# Designing a nanobody against a DUF3841 protein

The target is a DUF3841 domain-containing protein from Lachnospiraceae.

Target sequence: MKVWTLITRETLRLLQEGIPYYGDKKICPVVDFPYTPGGYSLLVNKMMQTIGFPPDPSAAPIWGYYLYGGENNIPENLDFDNFPEEASVCLTLEVPDRKLLLSDSLMWDSISLGEYIPHGDTPEELDSDYEAYRNADAAKQAFMRVLSWHQVFNIIHSDYVYVHFWEIRKEMIREVLFL

Starting nanobody: QVQLVESGGGLVQPGGSLRLSCAASGSIFSSKVMGWYRQAPGKQRELVAHIPGLGFTNYADSVKGRFTISRDNAKNTVYLQMNSLKPEDTAVYYCNEIRFYGPFGGLSGEGAYQSWGQGTQVTVSS

The predicted pose of the binder on its target:
Amino acid sequence: MKVWTLITRETLRLLQEGIPYYGDKKICPVVDFPYTPGGYSLLVNKMMQTIGFPPDPSAAPIWGYYLYGGENNIPENLDFDNFPEEASVCLTLEVPDRKLLLSDSLMWDSISLGEYIPHGDTPEELDSDYEAYRNADAAKQAFMRVLSWHQVFNIIHSDYVYVHFWEIRKEMIREVLFL
Amino acid sequence: QVQLVESGGGLVQPGGSLRLSCAASGSIFSSKVMGWYRQAPGKQRELVAHIPGLGFTNYADSVKGRFTISRDNAKNTVYLQMNSLKPEDTAVYYCNEIRFYGPFGGLSGEGAYQSWGQGTQVTVSS
């Protein structure tokens, strides 16, 4: 599967020397603590169930894109203000499908806001489901929110699709774009 | 950089209505979380409404049923329809864009980048 991700120039240098990249745990654990305690655990547990255990104790989930606006290509007008300044290299990777977990990038925004994701296939079903959530008490709402976040892995209607994986190796690199 | 320009504020009597607009430029609008916040004098800025790219709107309890957020992706514009206005709705209203870097706020670990407009004044008084 063709995917792309952003890395540092130092990470690229290490990759070209044959050193695998395993993500950065410092970033992931800090984000998961405050108000989305299930977000990191949700992803890691799903990755272990679908693509296997981390290949190294230091590994954290790496993320990238499969689809951006419905396209399997790096957008020409990608708004790089959405990316950290230290992320100065865009890699196009070829990764075996069995090593990739896909998710809906827009649903992750709701998880990051700590918000409920309604269930349903029609606007009427979505409105009805959201009304049921709103009528629940605070404790039930907290439980319903966490359960609703499992929908993030349903990509059937998604134009913005993340990929999640454990490692980058230099043999996966197909294109390097300096930003 | 995204640029956000609010308009539609003004003076209105209690029970009246206003429609705020926020024009966005310099980014891919349809995938972003757009929102309205407000700040009254001497108060902290507070959330009024969010509209994420999937369209599942969320409202502060104080405005629910009176305010409606919407977006027009073709025009890169987000709206706030404010009905049944009350004096406590008096504030500077800010449009914002929230950009999450990856599934957890990304590599930075801070959650999100936020861009803000300059604000538009809404005054509700007799």

All structures and binding effects described here are computational predictions, with no experimental measurements behind them.

## Mutant 1: Phe100→Leu

Binder Phe100, in CDR3, lies against target Asp109, Ser112 and Leu113. With leucine in its place, predicted affinity falls, so the starting design stays. Leucine loses the contact with target Leu113, suggesting that the broader aromatic ring covers this helix better.

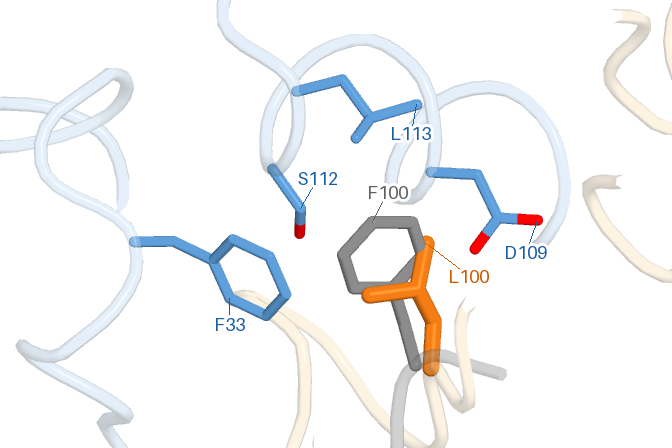
Phe100→Leu, with the old side chain gray, the new one orange, and target Phe33, Asp109, Ser112 and Leu113 blue. Throughout, dashed lines are the polar contacts of just the one model drawn; only those that persist from model to model count as bonds in the text.

## Mutant 2: Thr57→Ile, Phe100→Tyr, Tyr101→Phe, Leu107→Ile

Phe100 now changes alongside its neighbor Tyr101, which contacts target Leu6, Trp63, Phe83 and Pro84. Binder Thr57 (CDR2) and Leu107 (CDR3) only graze target Tyr130 and Ile27, respectively. Predicted affinity falls sharply, and the set is discarded. The model cannot place this mutant reliably, so its contacts offer no explanation.

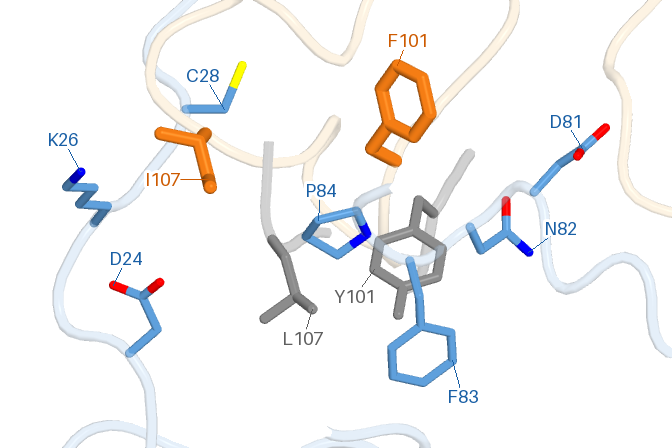
Tyr101→Phe and Leu107→Ile, with target residues including Lys26, Phe83 and Pro84.

## Mutant 3: Val33→Ile, Leu54→Lys, Phe100→Leu

Binder Val33 (CDR1) meets target Asp109 and Leu113, as binder Phe100 does, while Leu54 (CDR2) rests on target Leu106 and Met107. A large fall in predicted affinity rules this combination out. The binder shifts, Lys54 loses target Met107, and Leu100 leaves the helix for target Phe33, although Ile33 keeps its partners. A charge on a hydrophobic patch may compound the loss of the ring.

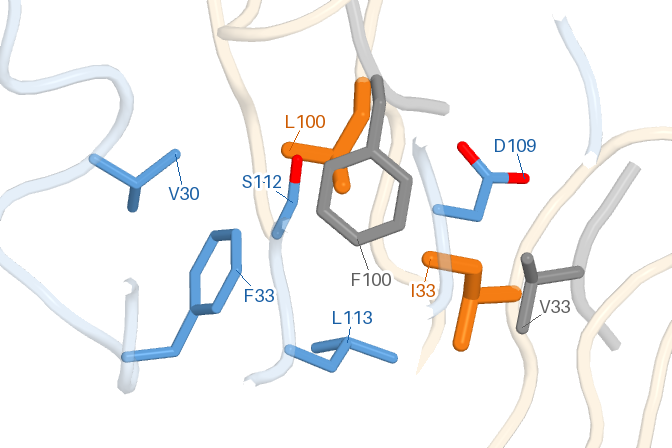
Phe100→Leu and Val33→Ile, with target Phe33, Asp109, Ser112 and Leu113.

## Mutant 4: Ser108→Thr

Ser108 in CDR3 has no stable contact with the target. Predicted affinity is essentially unchanged, and serine stays. Threonine finds no partner either. Binder Tyr101 loses target Trp63 and binder Pro103 loses a backbone hydrogen bond to target Ser112, at no evident cost.

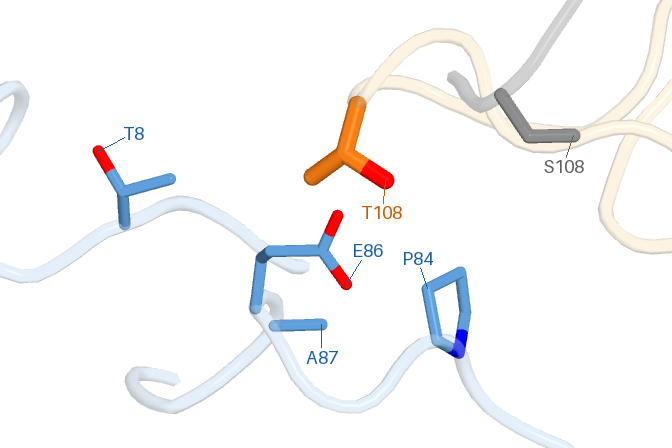
Ser108→Thr, with the old binder overlaid on the new pose, and target Thr8, Pro84 and Glu86.

## Mutant 5: Ser31→Ile, Gly55→Arg, Tyr113→Lys

Ser31 (CDR1) touches target Tyr160, Gly55 (CDR2) has no lasting partner, and Tyr113 (CDR3) brushes target Asn82 and Pro84. Predicted affinity rises, making this the best design so far. In a shifted pose, Ile31 adds a hydrophobic contact with target Leu106 and Lys113 forms a salt bridge with target Glu85, while Arg55 stays free. Either new interaction could help, but their effects are not separated.

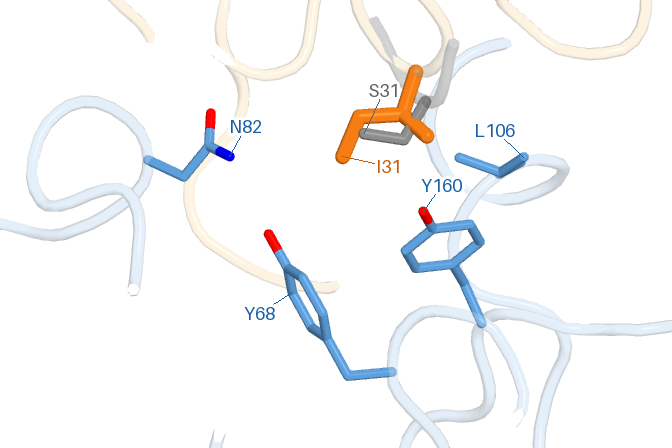
Ser31→Ile, with target Tyr68, Asn82, Leu106 and Tyr160.

## Mutant 6: Ser108→Thr

In the new background, binder Ser108 skims target Lys26, Ile27, Pro29 and Asp32. Threonine again leaves predicted affinity level and is not kept. It makes no steady contact, so those glancing touches probably contribute little.

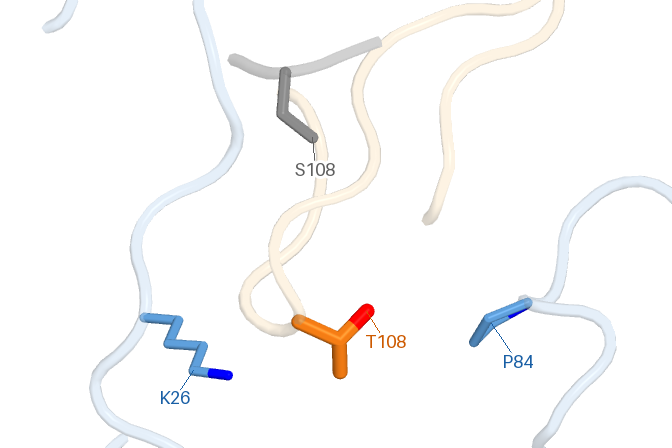
Ser108→Thr, with the old binder overlaid on the new pose, and target Lys26 and Pro84.

## Mutant 7: Ser27→Gln, Val33→Ser, Gly102→Pro

In CDR1, Ser27 has no stable partner and Val33 lies against target Asp109 and Leu113. Gly102 (CDR3) lightly touches target Trp63 and Tyr162. Predicted affinity falls steeply, and mutant 5 stands.

Ser33 hydrogen-bonds to target Asp109 but gives up Leu113. Pro102 presses against target Trp63 and Tyr162, yet as the binder moves, its Phe100 loses target Leu113 and its Pro103 loses target Trp108 and Tyr162. The lost hydrophobic packing plausibly outweighs the gains.

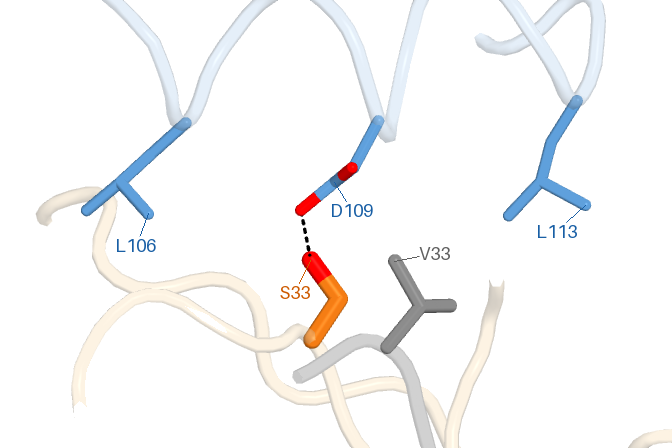
Val33→Ser, with target Leu106, Asp109 and Leu113.

## Mutant 8: Val33→Ile, Phe56→Val, Tyr59→His, Gly106→Ser

In CDR2, Phe56 covers target Ile117 and Pro118, and Tyr59 makes a backbone hydrogen bond to target Arg134. Binder Val33 meets target Asp109 and Leu113, and Gly106 (CDR3) grazes target Ser112. Predicted affinity hardly moves, and nothing is carried forward.

Ile33 keeps valine's partners, Val56 retains only target Pro118, and His59 disengages. A new hydrogen bond from Ser106 to target Asp32 may help offset these losses.

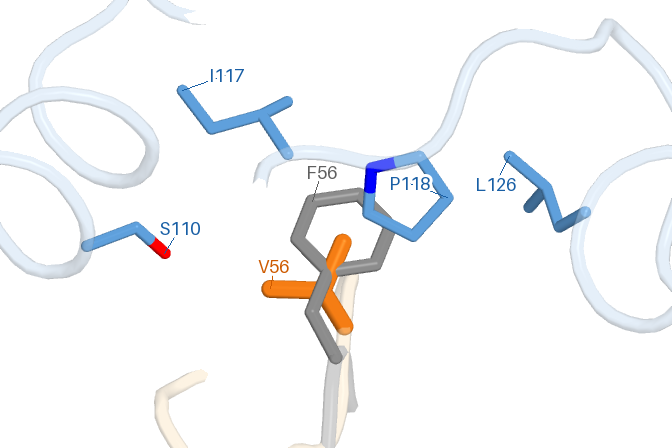
Phe56→Val, with target Ser110, Ile117, Pro118 and Leu126.

## Mutant 9: Ile31→Ser, Pro52→Asn, Arg55→Gly, Lys113→Val

Binder Ile31 contacts target Leu106 and Tyr160, and Lys113 pairs with target Glu85. In CDR2, Pro52 brushes target Ser110 and Arg55 is free. Predicted affinity stays about the same, so mutant 5 is retained. The salt bridge and the contact with target Leu106 disappear, while Asn52 hydrogen-bonds to target Ser110. This bond may compensate, or the lost contacts may be worth little.

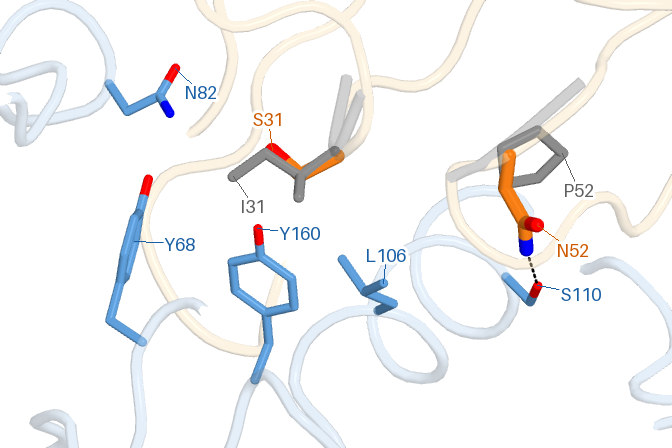
Ile31→Ser and Pro52→Asn, with target Leu106, Ser110 and Tyr160.

## Mutant 10: Ser108→Tyr

Binder Ser108 still only skims target Lys26, Ile27, Pro29 and Asp32. Tyrosine brings no appreciable change in predicted affinity and is set aside. The pose shifts and binder Leu107 reaches target Trp63, but the new ring merely grazes target Leu6 and Thr8, apparently finding no pocket.

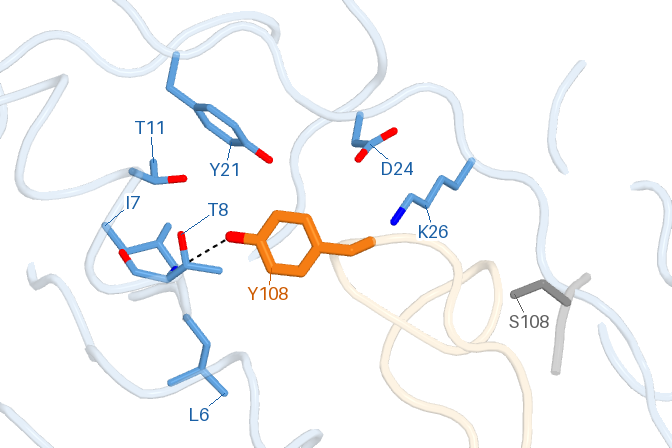
Ser108→Tyr, with the old binder overlaid on the new pose, and target residues including Leu6, Thr8 and Lys26.

## Mutant 11: Ile28→Asp

Ile28 in CDR1 rests against target Asp79. With aspartate here, predicted affinity rises, and this becomes the best design so far.

Asp28 hydrogen-bonds to target Tyr68 and Asn82. As the binder resettles, its Ser27 and Lys32 also bond to target Asn82, and Ser27 contacts target Asp79. This polar patch seems to prefer a carboxylate, which can accept hydrogen bonds from hydroxyl and amide groups, to a hydrocarbon side chain.

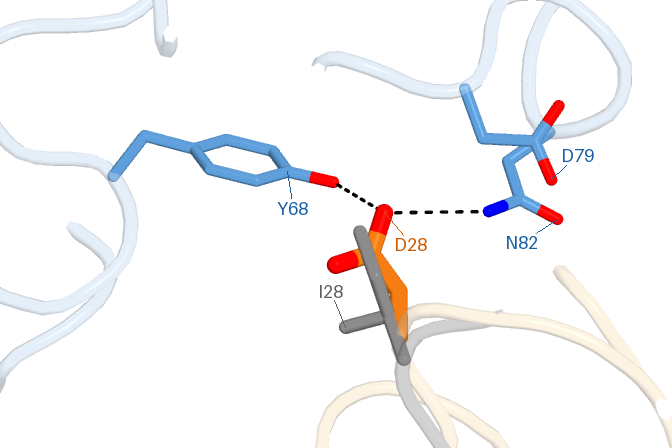
Ile28→Asp, with target Tyr68, Asp79 and Asn82.

## Mutant 12: Pro52→Thr, Gly105→Ala, Gly106→Pro, Ser108→Thr

Binder Pro52 lightly touches target Ser110 and Glu115. In CDR3, Gly105 is unengaged, Gly106 brushes target Trp63 and Pro84, and Ser108 now hydrogen-bonds to target Glu86. The substitutions bring a rise in predicted affinity, and all enter the best design so far.

Ala105 makes a backbone hydrogen bond to target Ser112, and Pro106 settles against target Pro29. Thr52 remains marginal, Thr108 loses the hydrogen bond, and binder Leu107 leaves target Leu6 and Ile7. Replacing flexible glycines may hold the loop in a useful shape, though no single substitution can be credited.

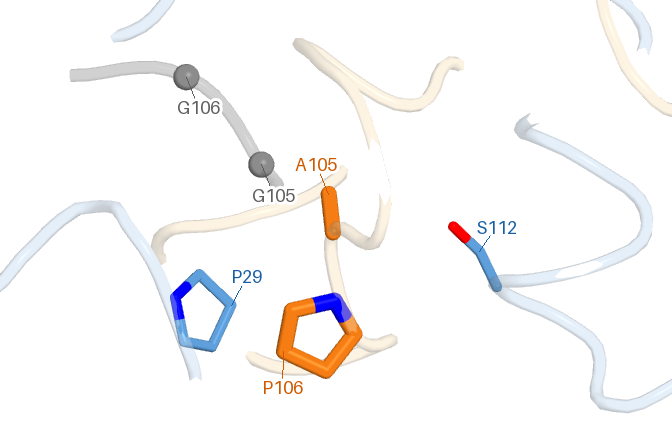
Gly106→Pro and Gly105→Ala, with the old binder overlaid on the new pose, and target Pro29 and Ser112.

## Mutant 13: Phe56→Ser

Binder Phe56 lies across target Ile117 and Pro118. Predicted affinity falls with serine, so phenylalanine stays. Ser56 loses both partners and only skims target Ser110 and Tyr116. This target loop probably needs a nonpolar partner, which valine still supplies in mutant 8.

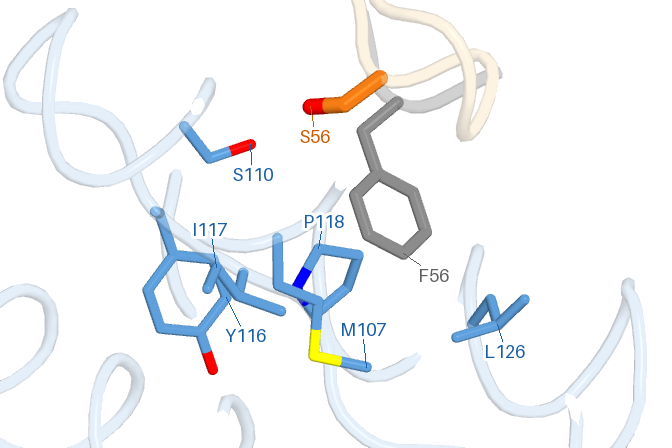
Phe56→Ser, with target Ser110, Tyr116, Ile117 and Pro118.

## Mutant 14: Arg99→Leu

Arg99 in CDR3 hydrogen-bonds to target Tyr65 and leans on target Asn82. Predicted affinity holds roughly steady, and arginine is retained. Leucine keeps the contact with target Asn82 without the hydrogen bond, suggesting that the bond adds little net stability.

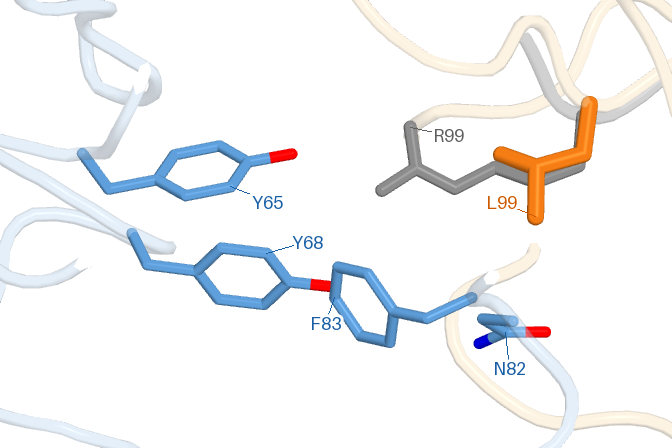
Arg99→Leu, with target Tyr65, Tyr68, Asn82 and Phe83.

## Mutant 15: Lys113→Gly

Binder Lys113 no longer forms its salt bridge and only grazes target Asp81. On changing it to glycine, predicted affinity falls, and lysine is kept. Gly113 has no stable contact, the pose shifts, and binder Ser27 loses its hydrogen bonds to target Asp79 and Asn82. Since valine is tolerated within mutant 9, the cause may be a looser CDR3 backbone more than the missing charge.

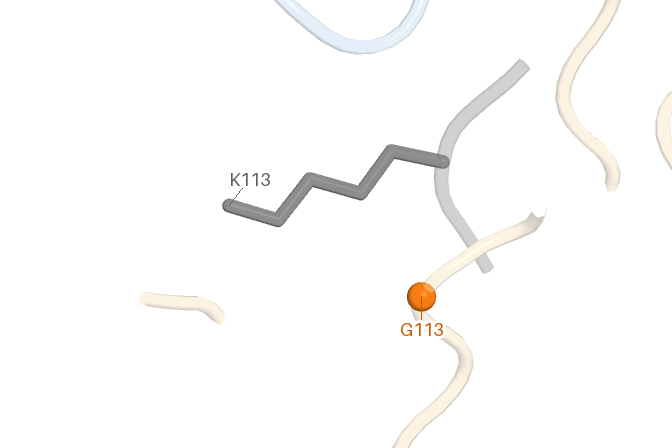
Lys113→Gly, with the old binder overlaid on the new pose.

## The final design

Mutant 12 is the best overall, with a confidently modelled interface and predicted affinity far above that of the starting nanobody. It combines the substitutions of mutants 5, 11 and 12.

Final sequence: QVQLVESGGGLVQPGGSLRLSCAASGSDFSIKVMGWYRQAPGKQRELVAHITGLRFTNYADSVKGRFTISRDNAKNTVYLQMNSLKPEDTAVYYCNEIRFYGPFAPLTGEGAKQSWGQGTQVTVSS

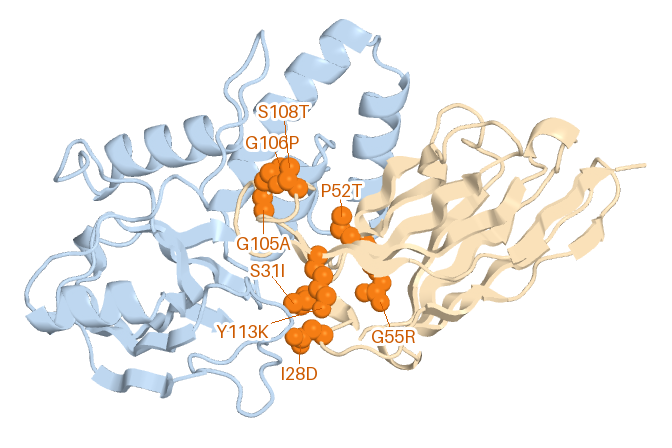
The final complex, with the target pale blue, the binder pale orange, and side chains that differ from the start as orange spheres.

## What the target wants from a binder

The predictions favor a hydrophobic center. Binder Ile31, Val33, Leu54 and Phe100 cover the target helix spanning Leu106 to Leu113, with phenylalanine preferred to leucine at position 100. Binder Phe56 supplies nonpolar bulk for target Ile117 and Pro118. Binder Pro103 and Phe104, never varied here, sit among aromatic target residues including Tyr40, Trp63 and Trp108.

Around this center, the predictions favor hydrogen-bonding side chains, especially binder Asp28 facing target Tyr68 and Asn82, supported by binder Ser27. They also favor the combination containing Ala105 and Pro106, while binder positions 99 and 108 tolerate the changes tried. They disfavor serine at binder position 56, glycine at 113, and the combinations that put a polar residue at 33 or a charge at 54.